The target is a SnoaL-like domain-containing protein from Pseudomonadota.

Target sequence: MENKEILRRALTSLFEDYRGRDSEFMNYFSPDYHQWANGQDTDLGGLIEHFDKLQEIRPDRKIEFIDIVSDGDIVFDQHVVTATLSETKKIQVDVFAKWIIRNGLIVRCEELTRHRDQGPE

Starting nanobody, numbered sequentially along the chain: QVKLEESGGGLVQAGGSLRLSCAASGRTSSIILSGWFRQTPGKERELVAAILVDDGSTHYADSVKGRFTISRDNAKSTVYLQMNSLKPEDTAVYYCAARSRDEVEAYWGPGTQVTVSS

Backbone model:
Amino acid sequence: MENKEILRRALTSLFEDYRGRDSEFMNYFSPDYHQWANGQDTDLGGLIEHFDKLQEIRPDRKIEFIDIVSDGDIVFDQHVVTATLSETKKIQVDVFAKWIIRNGLIVRCEELTRHRDQGPE
Amino acid sequence: QVKLEESGGGLVQAGGSLRLSCAASGRTSSIILSGWFRQTPGKERELVAAILVDDGSTHYADSVKGRFTISRDNAKSTVYLQMNSLKPEDTAVYYCAARSRDEVEAYWGPGTQVTVSS
């Protein structure tokens, strides 16, 4: 399976179909996973904790991939995460990330994010 | 193409030890990652420990660090969980899991009960 498709499946599963199933990490993530996001470092345990909390407070989420490109182990992507809070209120986050995927497992992420201004209503 | 079977569960007093084993059969050379999960009734499975086949890198849940050790016998395609200083809150069904290079979804064993009495 191509690394781009692995990333697409992993992130779609985490953002759109997450139900506290720690098995997601066994499908897509290495136990030595490391993430840098906006100046903060975390590991696989921190990733799991983040999505557990996110599912609790913002369960209605969608991800839209703008671009995904890869070369060997390296994948870059741009995506938008939308969390719907009500019929008239959404939170949208732009994400630019670099990923390292080895042997079918995601081992590293370095990302920058930007919250969009909330639109009318 | 991979089948997993846990053994070594049982009843143990708090402070005691158990060693779980997970025997893999089938296309075991395709396994790249092995792990142990546990589940209590009414809750989702939680990761306990994982080991990467390639370089032996490990990960442990904070609740078990320093007490549990995951290891792998590559010759037998068997993964172990040594559980020391057991506490009543470690009571759960323990599942072995393995990720194959060839399949995205992990393979799971049927589980083994561990009960820690105070």

All structures and outcomes here are computed, and none has been confirmed by experiment.

## Design 1: Ala50Asn

The Ala50Asn variant is predicted to bind far less strongly than the starting nanobody, the current lead. In CDR2, Ala50 rests against target Pro31, whereas the variant finds no reliable pose. A larger, polar amide probably fits poorly beside that nonpolar ring.

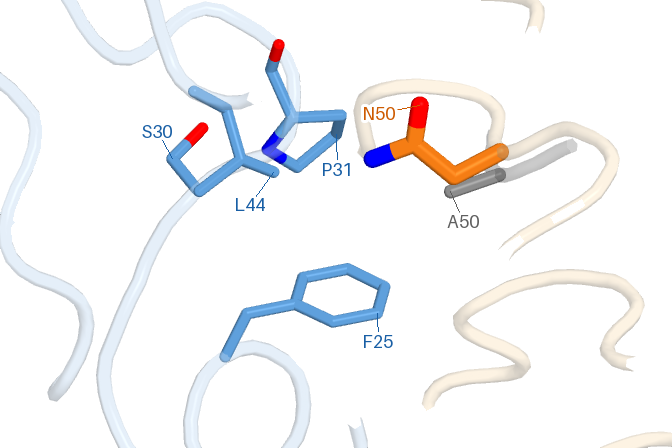
Ala50Asn overlaid on the earlier pose near target Pro31 and Leu44, with the old side chain gray, the new orange and target residues blue. Each close-up shows one of several predicted models, with close polar atoms joined by dashes; the description keeps to bonds found in a majority of the models.

## Design 2: Glu105Pro

Glu105Pro is favorable for predicted binding and gives a new lead. Both residues only graze target Asn27, so proline may act by stiffening CDR3. Elsewhere, binder Asp54 gains a hydrogen bond to target Asn103, while binder Val104 loses contact with target Met1.

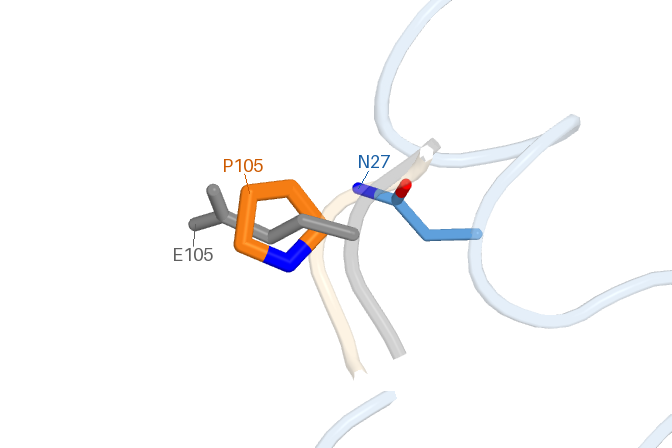
Glu105Pro beside target Asn27.

## Design 3: Arg99Phe + Asp102Phe

Arg99Phe + Asp102Phe is expected to make the binder far inferior to the current lead, and no convincing complex forms. In CDR3, Arg99 hydrogen-bonds to the backbone of target Asn27 and Gly104, which phenylalanine cannot do. Asp102 only brushes target Met1, so I suspect position 99, though the edits are not separated.

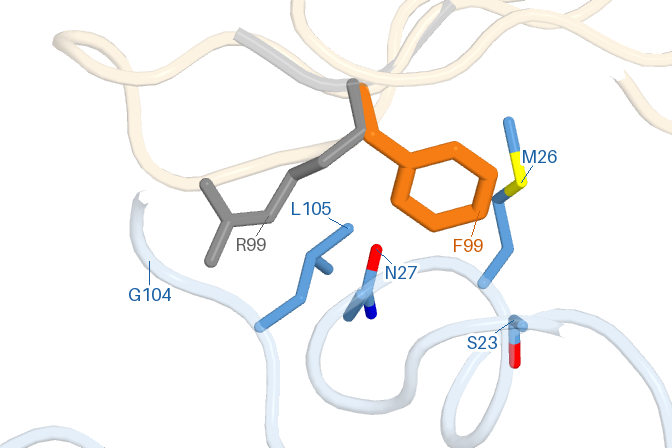
Arg99Phe overlaid on the earlier pose near target Asn27, Gly104 and Leu105.

## Design 4: Leu33Ala + Ser57Ala

The Leu33Ala + Ser57Ala variant is modelled as binding more strongly and becomes the lead. In CDR1, alanine scarcely reaches target Met26, Pro31 and Leu105, against which Leu33 was nestled. In CDR2, position 57 trades a hydrogen bond to target Asp32 for simple packing, and binder Asp54 loses its bond too. These contacts do not explain the gain.

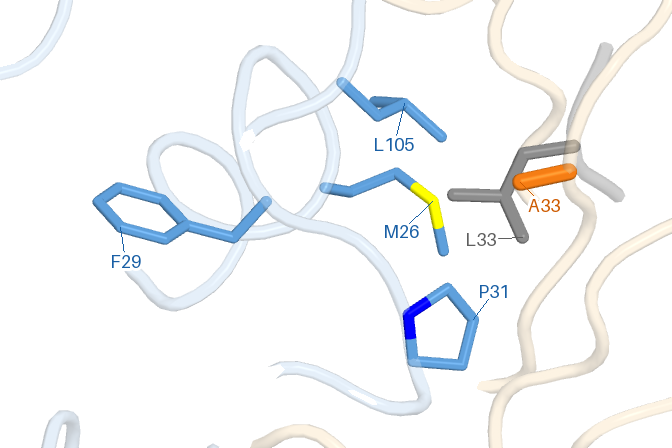
Leu33Ala among target Met26, Pro31 and Leu105.

## Design 5: Arg99Tyr

Arg99Tyr is strongly unfavorable for predicted binding, leaving no dependable pose. Besides making its backbone bonds, arginine lies against target Asn27 and Leu105. A rigid, uncharged ring apparently cannot replace that flexible, charged arm, even with a hydroxyl.

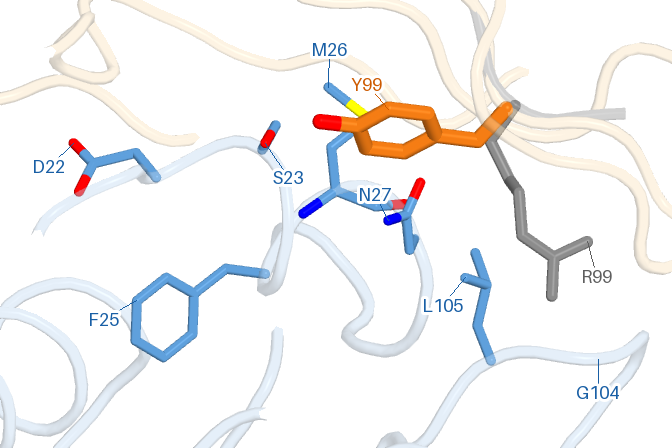
Arg99Tyr overlaid on the earlier pose near target Asn27, Gly104 and Leu105.

## Design 6: Gly35Thr + Val104Pro

In predicted binding, Gly35Thr + Val104Pro leaves the nanobody far behind the current lead, without a credible pose. Threonine adds bulk where Gly35 skims target Met26. Proline constrains CDR3 where Val104 leans on target Asn27 and Tyr28. Either could be responsible.

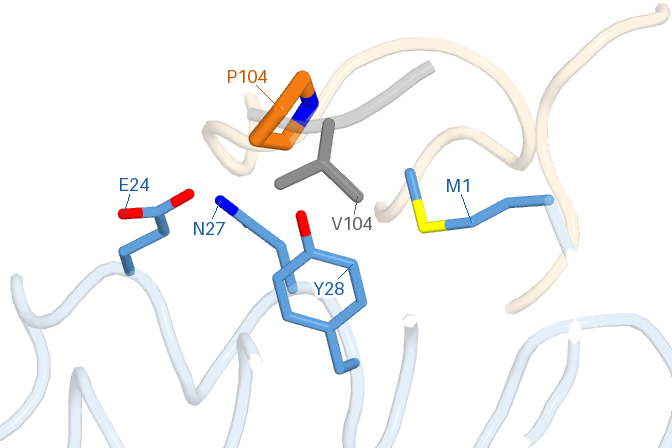
Val104Pro near target Met1, Asn27 and Tyr28.

## Design 7: Ala33Gln + Val104Ile

The Ala33Gln + Val104Ile variant is predicted to bind more strongly and takes over as lead. Where alanine hardly made contact, Gln33 hydrogen-bonds to the backbone of target Met26 and Phe29 and lies against Met26 and Leu105. The larger Ile104 keeps target Asn27 and Tyr28 and also reaches Met1. Both plausibly help, but neither is tested alone.

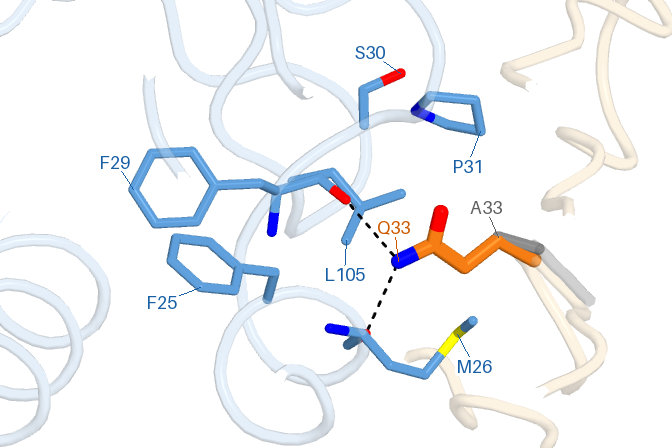
Ala33Gln among target Met26, Phe29 and Leu105.

## Design 8: Arg99Ala + Ile104Leu

Arg99Ala + Ile104Leu is highly unfavorable for computed binding, and the docking becomes unreliable. Alanine cannot make arginine's bonds to the target backbone, while leucine reshapes the side chain facing target Met1, Asn27 and Tyr28. Losing arginine seems the likelier cause, so leucine cannot be judged.

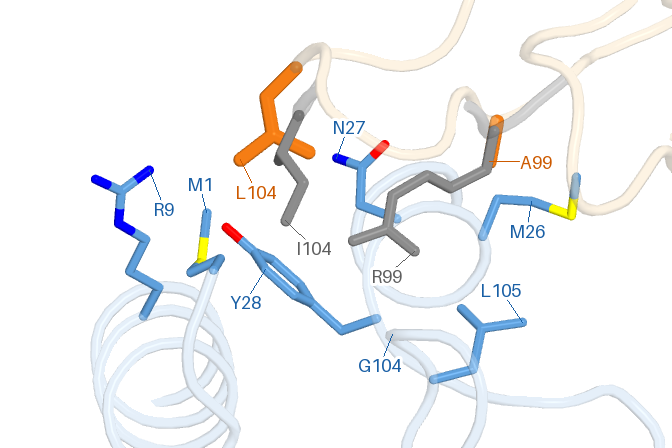
Arg99Ala + Ile104Leu near target Met1, Asn27, Tyr28 and Gly104.

## Design 9: Ala97Gly + Pro105Gly

Ala97Gly + Pro105Gly is expected to make the binder inferior to the current lead. These CDR3 positions keep their faint contacts with target Met26 and Asn27, respectively. Binder Gln33 picks up target Pro31, but framework Leu47 loses its backbone hydrogen bond and packing with target Asp22, and binder Ile104 leaves target Asn27. Two glycines may loosen the loop.

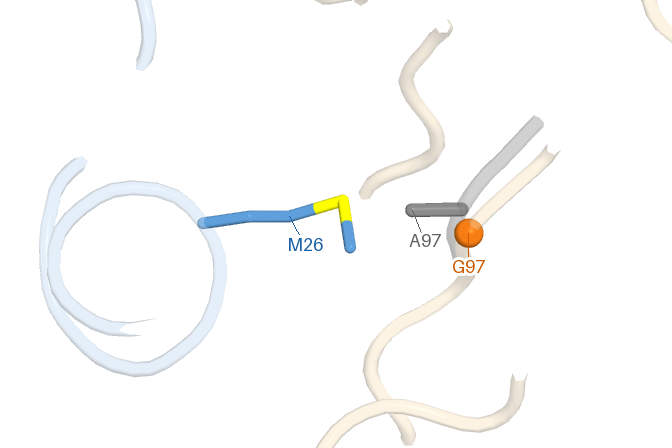
Ala97Gly beside target Met26.

## Design 10: Ile51Lys

The Ile51Lys variant is predicted to bind about as strongly as the current lead, which stays. Either side chain makes only glancing contact with target Pro31, so the added charge probably has little bearing on the interface.

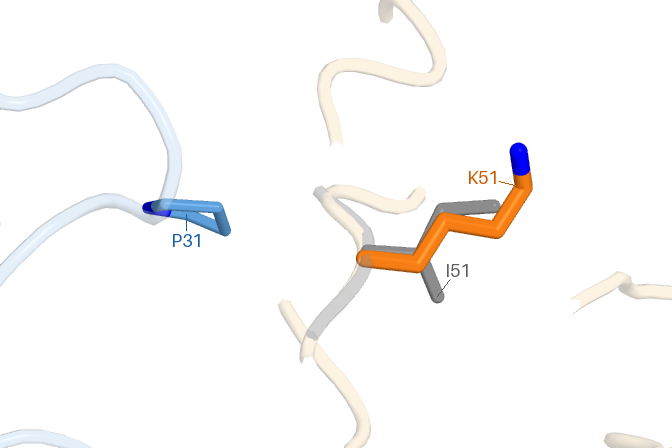
Ile51Lys near target Pro31.

## Design 11: Gly35His + Ala50Gly

Gly35His + Ala50Gly is very unfavorable for predicted binding, with no trustworthy pose. Histidine puts a ring where glycine just meets target Met26, and Gly50 lacks the methyl that touched target Pro31. Crowding at one site, a gap at the other, or both could explain it.

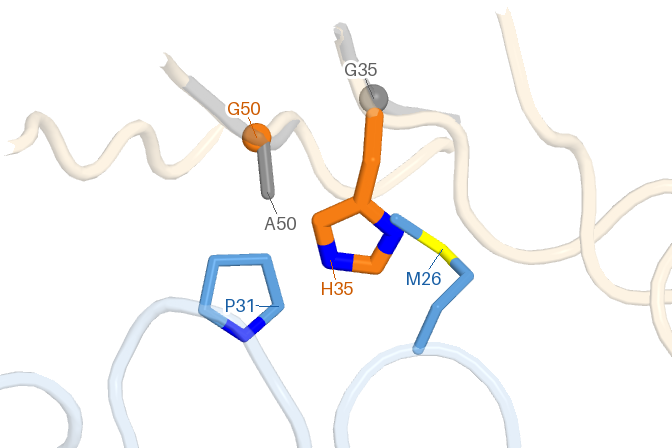
Gly35His + Ala50Gly overlaid on the earlier pose near target Met26 and Pro31.

## Design 12: Arg99Ser

Arg99Ser makes the modelled binder far inferior to the current lead. Serine hydrogen-bonds to the backbone of target Met26 instead of Asn27 and Gly104, and gives up arginine's packing. The nanobody shifts, and its Leu47 loses hold of target Asp22. A short hydrogen-bond donor seems insufficient here.

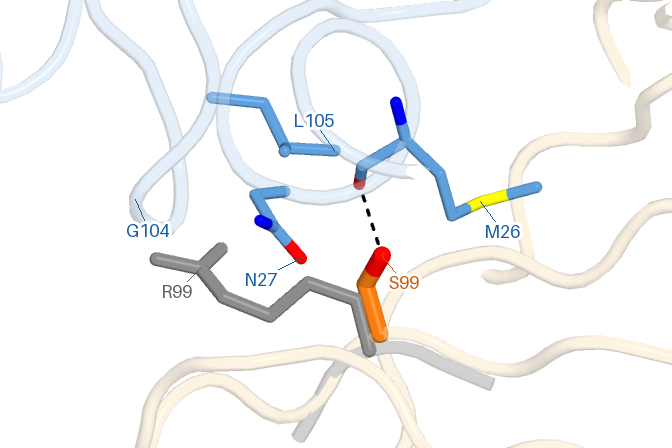
Arg99Ser among target Met26, Asn27 and Gly104.

## Design 13: Gln33His + Ile104His

The Gln33His + Ile104His variant is expected to bind far less strongly, and its placement is uncertain. A stiff imidazole may miss glutamine's bonds to target Met26 and Phe29, and may substitute poorly for isoleucine against target Met1 and Tyr28. The two effects cannot be disentangled.

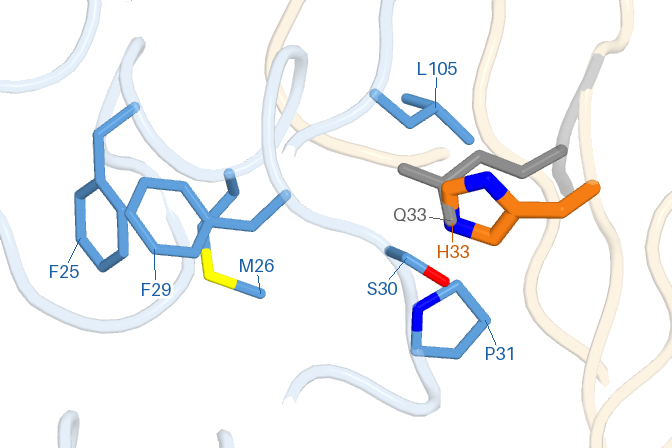
Gln33His near target Met26, Phe29 and Leu105.

## Design 14: Arg99Lys

Arg99Lys is about neutral for predicted binding, so the lead keeps arginine. Lysine still lies along target Asn27 but loses the backbone bonds and the contact with target Leu105. Set beside tyrosine and serine, this suggests that a long, flexible, positive side chain matters more than those particular bonds.

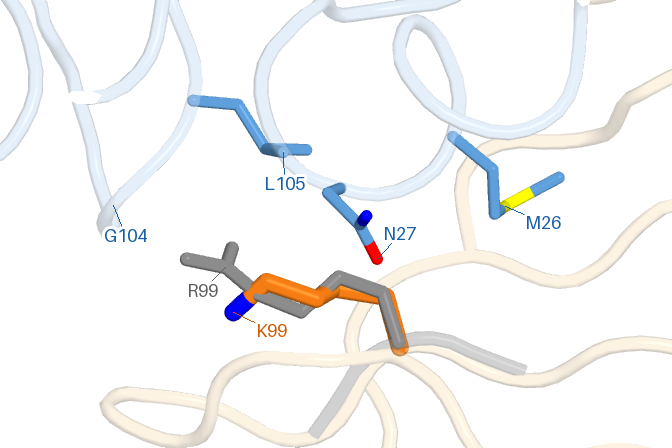
Arg99Lys near target Asn27, Gly104 and Leu105.

## Design 15: Thr58Asn

Thr58Asn leaves the binder on par with the current lead in computed binding and is not kept. Both small polar residues sit at the fringe of target Pro31, presumably with little to gain or lose.

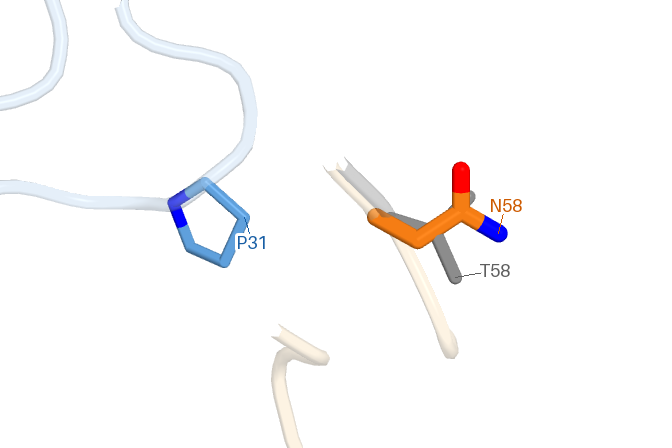
Thr58Asn near target Pro31.

## Design 16: Ala57Ser + Pro105Glu

The Ala57Ser + Pro105Glu variant is predicted to bind about as strongly as the current lead, which is retained. Ser57 touches target Asp32 as alanine does, without regaining its hydrogen bond. Glu105 still just grazes target Asn27, though binder Ile104 loses that contact. Proline's earlier advantage may depend on the surrounding sequence.

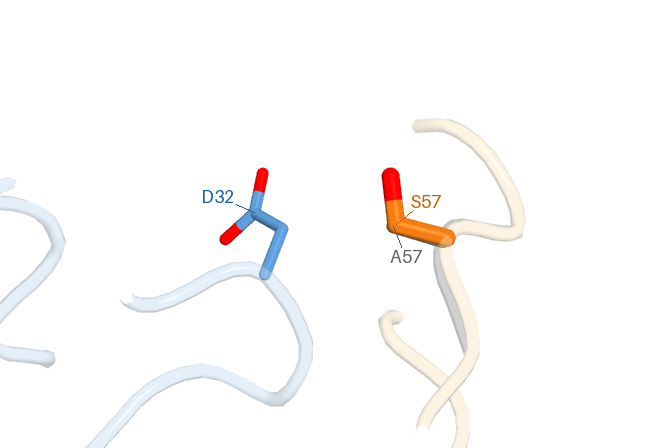
Ala57Ser beside target Asp32.

## Design 17: Ala57Ser + Glu103Thr

Ala57Ser + Glu103Thr is roughly neutral for modelled binding, and the lead is unchanged. Serine again preserves the packing against target Asp32. Position 103 in CDR3 has no persistent target contact with either residue, consistent with its tolerating the change.

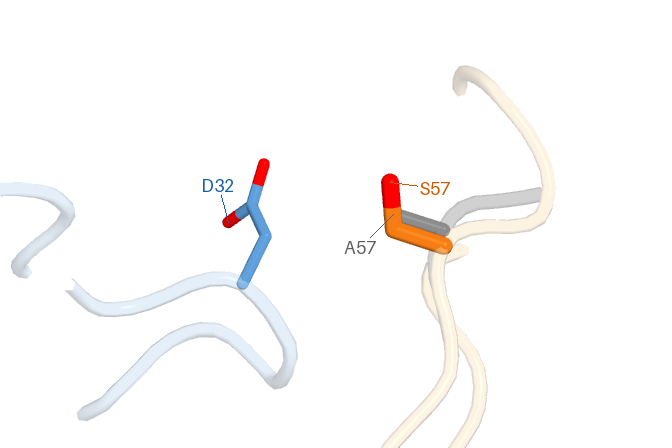
Ala57Ser next to target Asp32.

## Design 18: Ile32Asp + Gly35Asn

Ile32Asp + Gly35Asn is expected to make the binder far inferior, with no well-defined complex. Aspartate brings charge to the hydrophobic contact between Ile32 and target Leu105, while asparagine adds bulk near target Met26. Every replacement of Gly35 has fared badly, but always alongside another edit.

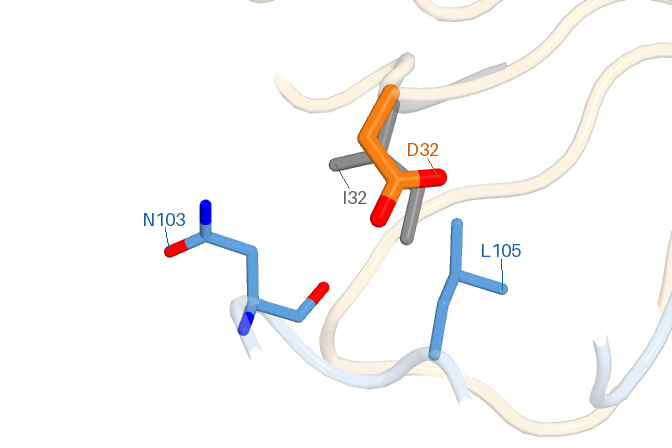
Ile32Asp overlaid on the earlier pose near target Asn103 and Leu105.

## Design 19: Leu52Tyr + Ala97Ser

The Leu52Tyr + Ala97Ser variant is predicted to bind far less strongly than the current lead and cannot be placed reliably. Tyrosine may be too large where Leu52 meets target Pro31, although the new hydroxyl at position 97, near target Met26, could also contribute.

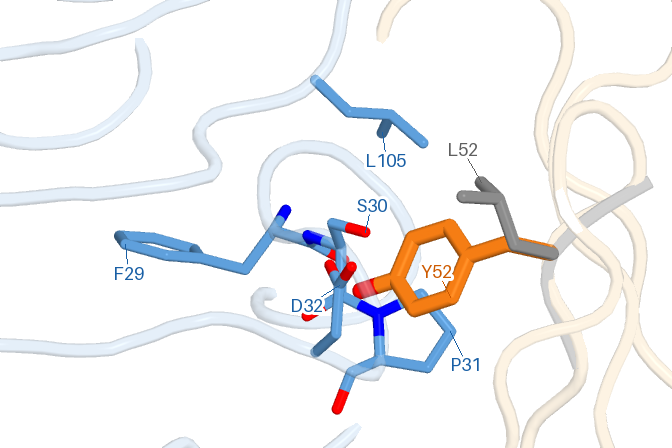
Leu52Tyr overlaid on the earlier pose near target Pro31 and Asp32.

## What the predictions favor

Design 7 is the overall best, carrying Leu33Gln + Ser57Ala + Val104Ile + Glu105Pro relative to the start. Its interface is confidently modelled and its predicted binding is far better.

Final sequence: QVKLEESGGGLVQAGGSLRLSCAASGRTSSIIQSGWFRQTPGKERELVAAILVDDGATHYADSVKGRFTISRDNAKSTVYLQMNSLKPEDTAVYYCAARSRDEIPAYWGPGTQVTVSS

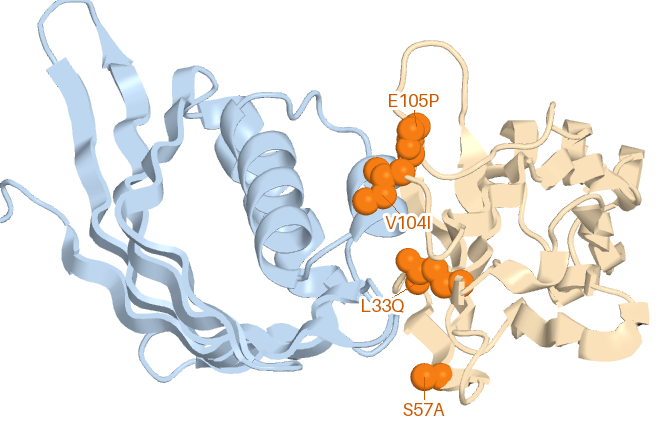
The final complex, with the target pale blue, the binder pale orange and changed side chains as orange spheres.

The predictions favor a binder that engages the target's exposed backbone around Met26 to Phe29 and covers the nonpolar surface nearby. Binder position 99 has the clearest requirement: a long, positive arginine or lysine. Gln33, bonding to that backbone, and Ile104, against target Met1, Asn27 and Tyr28, are favored as a pair.

Around them, the best model keeps binder Ile32 against target Leu105, and the small Ala50 and aliphatic Leu52 against target Pro31. Framework Phe37, Leu47 and Trp108 hold the target helix spanning Asp22 to Met26, and the backbone of binder Ala106 bonds to target Asn27, though none of these four is edited. Binder positions 51, 57, 58 and 103 tolerate the substitutions tried, and proline at 105 helps early but appears dispensable later.

The predictions argue against aromatic or short residues at binder position 99 and asparagine at 50. On the weaker evidence of paired edits, they also discourage enlarging Gly35, placing charge at 32, putting rings at 33, 52 or 104, and introducing glycines together at 97 and 105.